The binder covers a patch of a short-chain dehydrogenase made mostly of loops and short helices, where exposed aromatic and aliphatic side chains lie among arginines and lysines. The binder itself is a helical miniprotein of 78 residues. All structures and binding effects here are computed, and none is measured.

Target: MTQGRIGAGTRAAVIGASGGIGGALATLLAARGAEVLCFSRSGAAPQGMTAARLDVTDEASIAAAAEGAGTLDLVIVATGALHGATLAPEKDMRALNADRLIESFRVNAVGPALVAKHFLPLLRRHAPTVFACLSARVGSIGDNRVGGWHGYRASKAALNMLLKTLAIETARKRPQAVILALQPGTVDTALSKPFQGAVKPEHLFTPDQAAAHLLDVIEKATPDCSGALFDWRGERLPY

Starting binder: SEDEELVLEILQDIFAGNEKKGEFEDEEQAMEFFQFLYNISKRNGKLPKKALEEFFKDSPEELEKFLKHYENFVKWWE

Predicted starting complex, target first:
């Protein structure tokens, strides 16, 4: 990846590429001339794109995907994205459940961290590179005002901490690598909730718009911001 | 009441600086506040109307839109 521009000569991996923001990211990267490796739990990808299976809850599948990928300039983990099926947040502390908490951490924090374990070594050693995960504003401890969503909030905060810790470690051997947590905004999908109209209209995005915003943040990122949590505007959010 | 004061305080905080009252930054913010409001309403057996009317006193049309979205949340949530 060249400083400030993604295009021809860029080799990118997109995990969670079967649809939504991940699919849009993969398509946009390819349209800019990047070589894109798509990964998803099912092995599906946007039409005409090379795809392989990767389930973030199955480390063997992560390791296998990494073995086949080769040297990379950009890795984006777009898993755990918008509008899951029927998962309901905890209504209060009486709903805390150990297995559900563990599952939230497994999918939202452990999975992306294990992707980092296997994919960070693939980053080109002597050039600007980026490893980015989709995160969430509600994972910010400093911005938590109303509470609730115990497992989800905690799992995203754990992701932010893991990415920060990995960023510090990675900087020692790859000083040009940038590790990012990215908040994509609200993306309008077929699974949109019936109260989505309460969101500022200018903060509702199509998947294509969200992808463009995130790639702009990635292109502008520099090593001094490695480990940061950014929103789609490129504004730094408190941890 | 204590809950009414808390609701008003949070409304003032999360919508500070907004051109239109009751428009959330993102879907997560909307969902988290509506859950909070729902839990308070269930605990008290009623919506905290005084806090809502005070916050929206100069914007009754925005209160009406806000309550419609909250009603849509409740139907979905329950």
């Amino acid at each position: 990846m060249t400083q400030g521009r993604i295009g021809a000569g860029t080799r990118a991996a997109v995990i969670g590429a079967s649809g939504g923001i991940g699919g849009a990211l993969a398509t946009l990267l390819a349209a800019r001339g990047a070589e894109v490796l798509c990964f998803s739990r099912s092995g599906a990808a946007p039409q005409g794109m090379t795809a392989a299976r990767l389930d973030v809850t199955d480390e063997a599948s992560i390791a296998a995907a990494a073995e086949g990928a080769g040297t990379l300039d950009l890795v984006i983990v777009a898993t755990g994205a918008l509008h899951g099926a029927t998962l309901a947040p905890e209504k209060d502390m009486r709903a805390l459940n150990a297995d559900r908490l563990i599952e939230s951490f497994r999918v939202n924090a452990v999975g992306p961290a294990l992707v980092a374990k296997h994919f960070l070594p693939l980053l080109r050693r002597h050039a600007p590179t980026v490893f980015a995960c989709l995160s969430a504003r509600v994972g910010s401890i400093g911005d938590n005002r109303v509470g609730g969503w115990h497992g989800y909030r905690a799992s995203k905060a754990a992701l932010n901490m893991l990415l920060k810790t990995l960023a510090i470690e990675t900087a020692r051997k790859r000083p040009q690598a940038v590790i990012l947590a990215l908040q994509p905004g609200t993306v309008d999908t077929a699974l949109s909730k019936p109260f989505q109209g309460a969101v500022k209209p200018e903060h509702l995005f199509t998947p294509d718009q969200a992808a463009a915003h995130l790639l702009d943040v990635i292109e502008k990122a520099t090593p001094d911001c490695s480990g940061a949590l950014f929103d789609w505007r490129g504004e730094r959010l408190p941890y | 009441s204590e809950d009414e004061e808390l609701v008003l305080e949070i409304l003032q905080d999360i919508f500070a600086g907004n051109e239109k009252k009751g428009e959330f930054e993102d879907e997560e913010q909307a969902m988290e506040f509506f859950q909070f409001l729902y839990n308070i309403s269930k605990r008290n057996g009623k919506l905290p109307k005084k806090a809502l009317e005070e916050f929206f006193k100069d914007s009754p049309e925005e209160l009406e839109k806000f309550l419609k979205h909250y009603e849509n949340f409740v139907k979905w949530w329950e």

The binder's helix 2 and the acidic loop before it run across the target's R137, W149, F195 and K200, flanked by helices 1 and 4. Each mutant is compared with the parent, the best design so far. Edits always refer to the binder.

The predicted binding call for D26L/F73Y is a loss. The binder's loop residue D26 forms a salt bridge with target R137 and a hydrogen bond with Q183, which leucine replaces with nonpolar contact. Position 73 meets target F195 either way. The lost polar pairing is a plausible cause, though the edits are not separated.

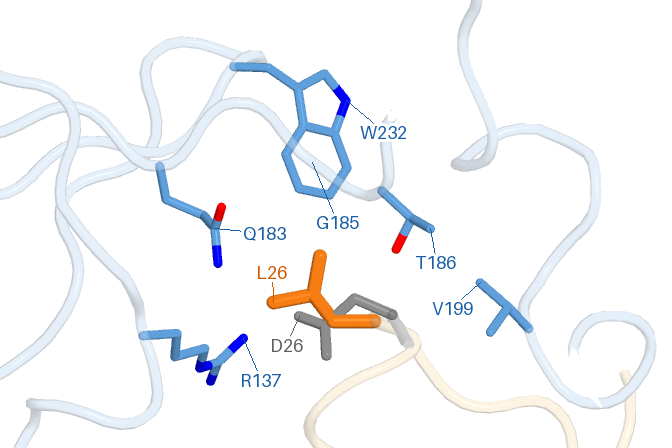
D26L beside target R137, Q183 and W232, with the old side chain gray, the new one orange and target residues blue. Throughout, dashed lines are the polar contacts of just the one model drawn; the description keeps to bonds found in a majority of the models.

Once F34V/N72F is introduced, the modelled interaction weakens. Valine in helix 2 no longer reaches target F195 and A198. In helix 4, phenylalanine still touches target P194 but cannot make asparagine's hydrogen bond to its backbone. Either loss could matter.

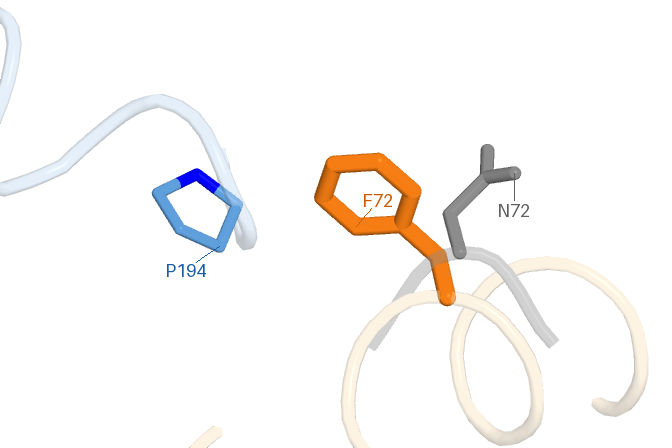
N72F beside target P194.

All told, the E23W/E32K mutant is expected to bind much more weakly. It has no reliable modelled placement, so its new contacts are unknown. In the parent, E23 only grazes the target, while E32 pairs with target R137 and R153, where a lysine would probably be repelled.

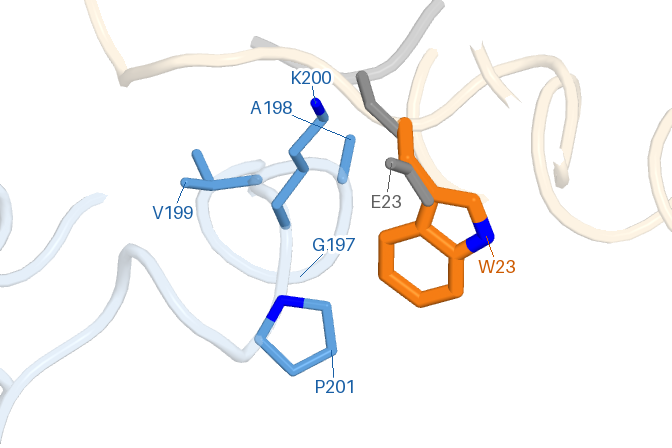
E23W near target A198, K200 and P201.

The predicted effect of E23M/F24I/E27K/F36Y is much weaker binding. The parent's F24 makes backbone hydrogen bonds with target A198 and K200, E27 bonds to H83 and T186, and F36 rests against V146. The mutant's position is uncertain, and no one edit can be blamed.

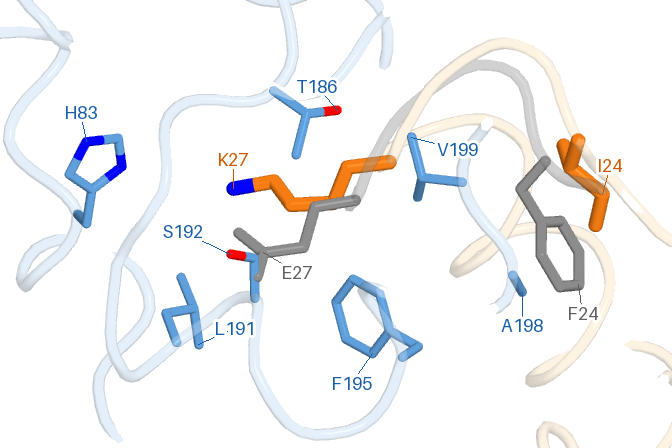
E27K and F24I among target H83, T186, F195 and A198.

For E23V alone, the predicted call is a loss. Valine gains contact with target K200, but binder N18 loses its hydrogen bond to that lysine. Perhaps an acid suits this neighborhood better, or a side chain branched close to the backbone disturbs the loop.

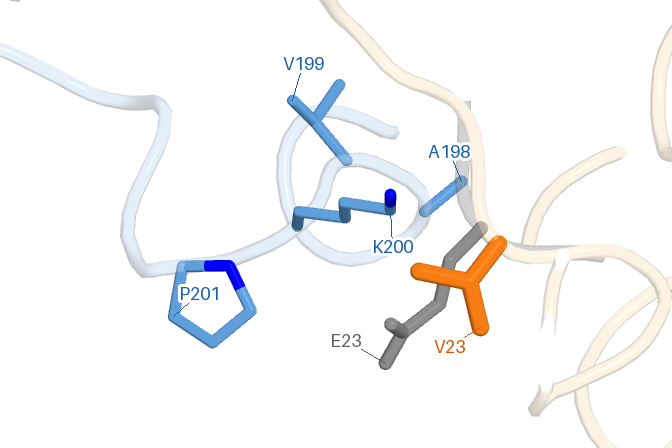
E23V beside target K200 and P201.

With E25M/E27Y/E28S/A30T, the computed interaction weakens sharply, leaving no trustworthy arrangement to inspect. Three acids disappear together, including E25, which pairs with target K200 and hydrogen bonds to H203. Poorer charge matching to this basic surface may contribute.

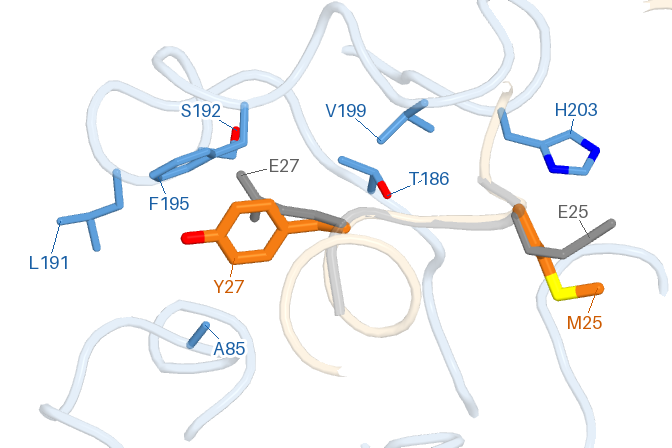
E27Y and E25M near target T186, F195 and H203.

Overall, the D13E/E27Q mutant is predicted to bind about as well as the parent, which stays in place. The longer acid in helix 1 keeps the salt bridge to target R145. Glutamine keeps the backbone bond to target T186 and exchanges a hydrogen bond with H83 for one with the K193 backbone. Position 27 apparently does not need a charge.

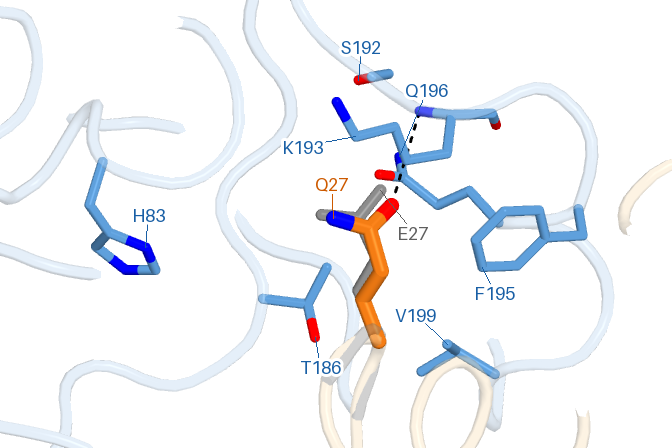
E27Q among target H83, T186 and K193.

The expected effect of M31G is stronger binding, and this mutant becomes the parent. Methionine in helix 2 lies against target W149, K193 and F195, whereas glycine only brushes the two aromatics. Less contact would not by itself explain a gain, and glycine usually destabilizes helices. One inference is that methionine crowds this spot.

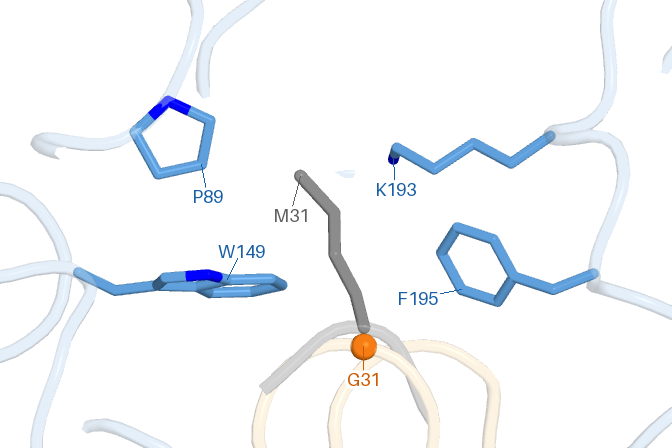
M31G beside target W149, K193 and F195.

The computed call for F24N/E28P/E32D/F33L is a large loss, with no dependable bound structure. The parent's E28 touches target V138 and W149 and hydrogen bonds to Y152, while E32 reaches R153. Proline could distort helix 2 and aspartate might fall short, but these remain guesses among simultaneous changes.

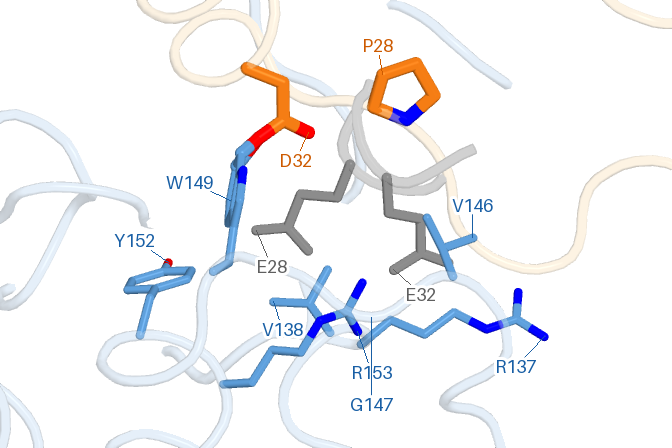
E28P and E32D near target V138, W149, Y152 and R153.

Once D13Y/D26W is introduced, the predicted interaction weakens greatly. Tyrosine touches target R145 and hydrogen bonds to D143, and tryptophan lies against R137. Both salt bridges are gone, however, along with the bond to target Q183. Touching these arginines seems a poor substitute for pairing with their charge.

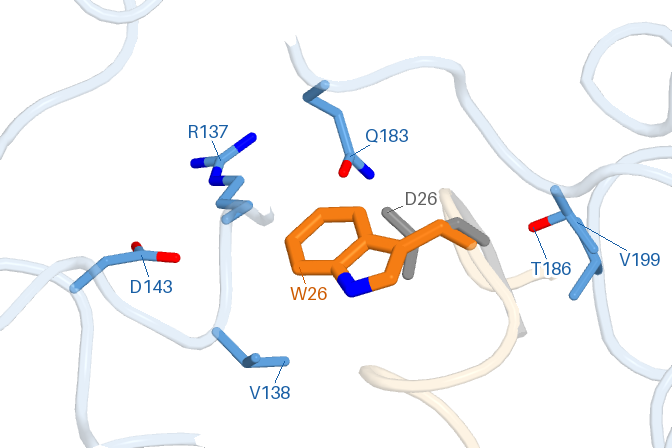
D26W near target R137 and Q183.

On balance, the H69N mutant is expected to bind about the same, and it is not kept. Asparagine in helix 4 reproduces histidine's hydrogen bond to the target's G197 backbone and its contacts with G197 and A198, suggesting that either polar side chain serves.

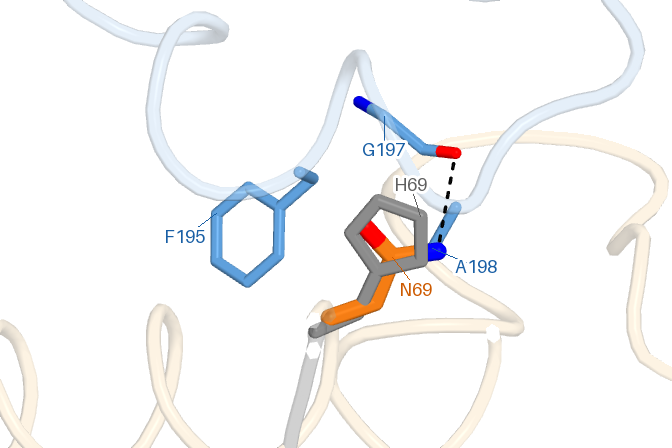
H69N beside target G197 and A198.

The modelled effect of E28L is far weaker binding. Leucine still touches target V138 and Y152, but loses glutamate's hydrogen bond to Y152 and its contact with W149. Despite its hydrophobic neighbors, this site appears to favor a polar tip, perhaps also because target R137 is close.

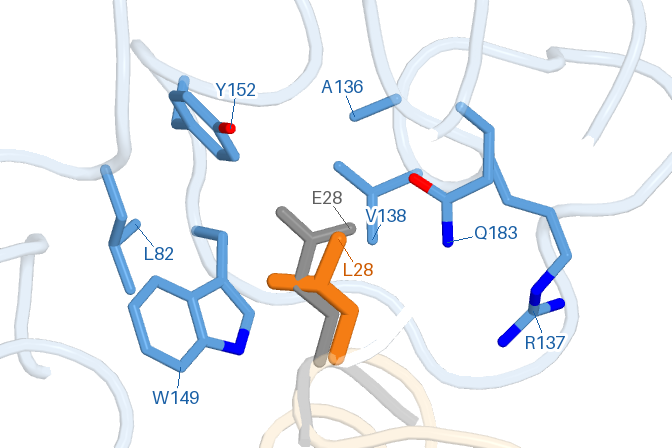
E28L among target R137, V138, W149 and Y152.

For D26H/Q35M/N39H/F73E, the predicted call is a large loss, and the binder cannot be placed with confidence. The edits remove the acid facing target R137 and the amide that bonds to W149 and the E90 backbone. They also put a charge at a position that faces target F195. The parent's N39 only skims K91.

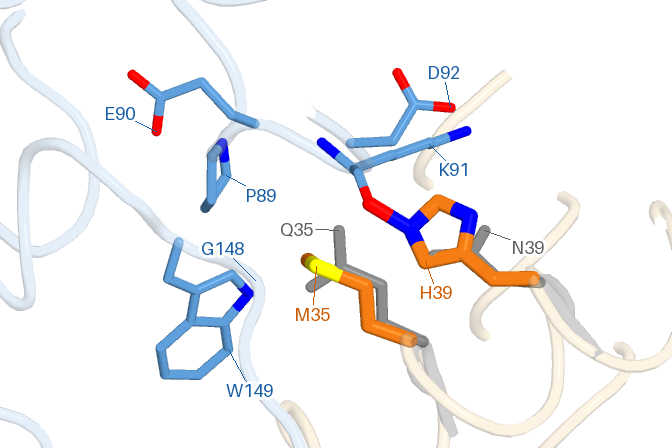
Q35M and N39H near target E90, K91 and W149.

With A16S/E27F/K65F/H69N, the modelled interaction strengthens, and all four edits pass into the new parent. F27, at the start of helix 2, keeps the backbone bond to target T186 and gives up a hydrogen bond to Q196, while its ring meets W149, S192 and F195. S16 makes no lasting contact, F65 grazes target G197, and N69 still bonds to that residue's backbone. Nonpolar burial at 27 is an attractive explanation, but it is not isolated.

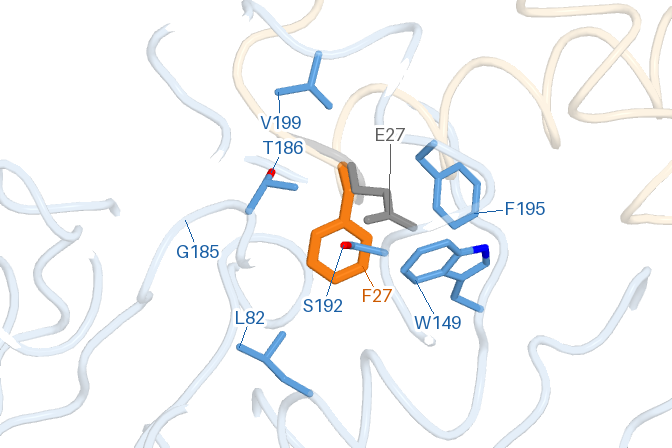
E27F among target W149, T186, S192 and F195.

All told, the L6F/I14Y mutant is predicted to bind more strongly, and it becomes the parent. Neither original helix 1 residue has a persistent target contact. Now F6 reaches target V146 and Y14 brushes it, joining binder I10 and F36. The larger side chains may together cover this valine more fully.

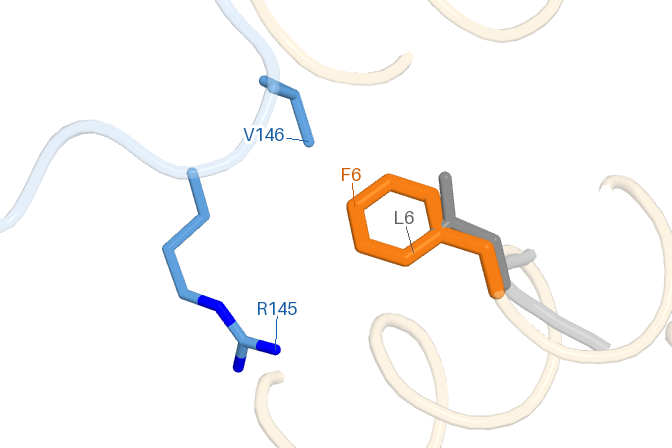
L6F beside target R145 and V146.

The predicted effect of E23I is much weaker binding. Isoleucine retains contact with target K200, adds V199 and removes a charge close to the like-charged E202, so the contacts do not explain the result. As with valine, branching or the missing acid may be responsible.

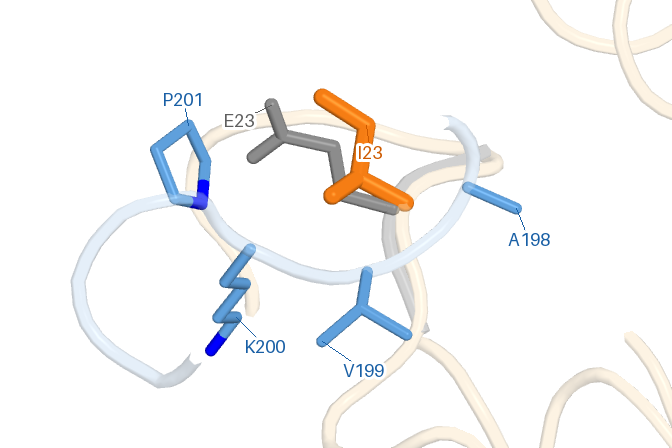
E23I beside target V199 and K200.

The computed call for Y14K/D26W/E28T/Q35Y is a large loss, and the mutant's new contacts cannot be read reliably. It sacrifices the salt bridge from D26 to target R137, E28's hydrogen bonds to the R137 and V138 backbone, and the amide of Q35 that bonds to W149. It also replaces the aromatic side chain near target V146.

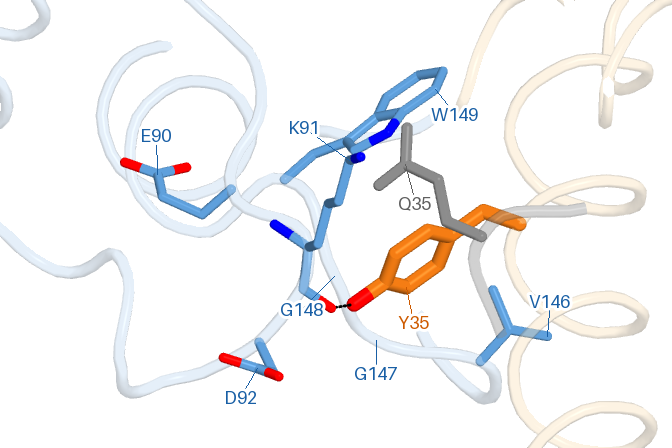
Q35Y near target E90, K91 and W149.

Once F27M is introduced, the predicted interaction persists essentially unaltered, and the parent keeps phenylalanine. Methionine loses touch with target W149 but retains T186, L191, S192 and F195. A flexible nonpolar chain seems to fill this site about as well as a ring.

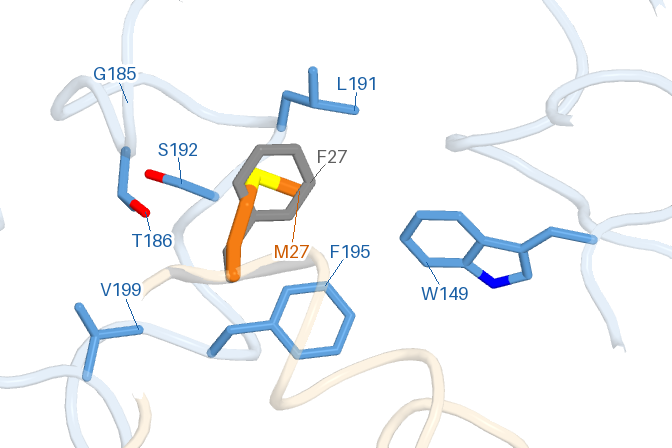
F27M among target W149, T186, L191 and F195.

The best design overall carries L6F/I14Y/A16S/E27F/M31G/K65F/H69N. It is predicted to bind far better than the start, with a confidently modelled interface.

Final binder: SEDEEFVLEILQDYFSGNEKKGEFEDFEQAGEFFQFLYNISKRNGKLPKKALEEFFKDSPEELEFFLKNYENFVKWWE

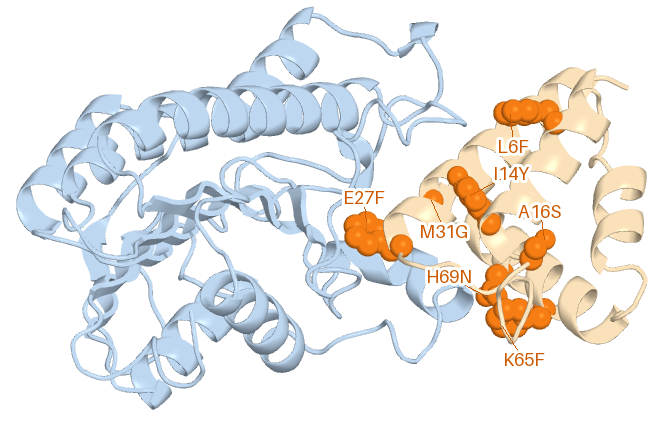
The final complex, with the target pale blue, the binder pale orange and side chains that differ from the start as orange spheres.

The predictions favor a binder that answers this target's basic residues with acids: aspartate or glutamate at 13 for R145, E25 for K200, D26 for R137, and E32 for R137 and R153. Evidence for these comes from contacts and combined edits. Single edits support keeping binder E28, which bonds to the target's backbone, and E23, despite its sparse contacts.

The favored nonpolar contacts are phenylalanine or methionine at binder position 27 near target T186 and F195, binder F73 and W76 against F195, and binder F6, I10 and F36 around V146. Glycine is preferred to methionine at 31. Binder Q35 supplies a hydrogen bond to target W149, histidine or asparagine at 69 supplies one to G197, and the F24 backbone pairs with A198 and K200. The predictions argue against branched hydrophobic residues at 23, leucine at 28, and trading salt bridges for bulk.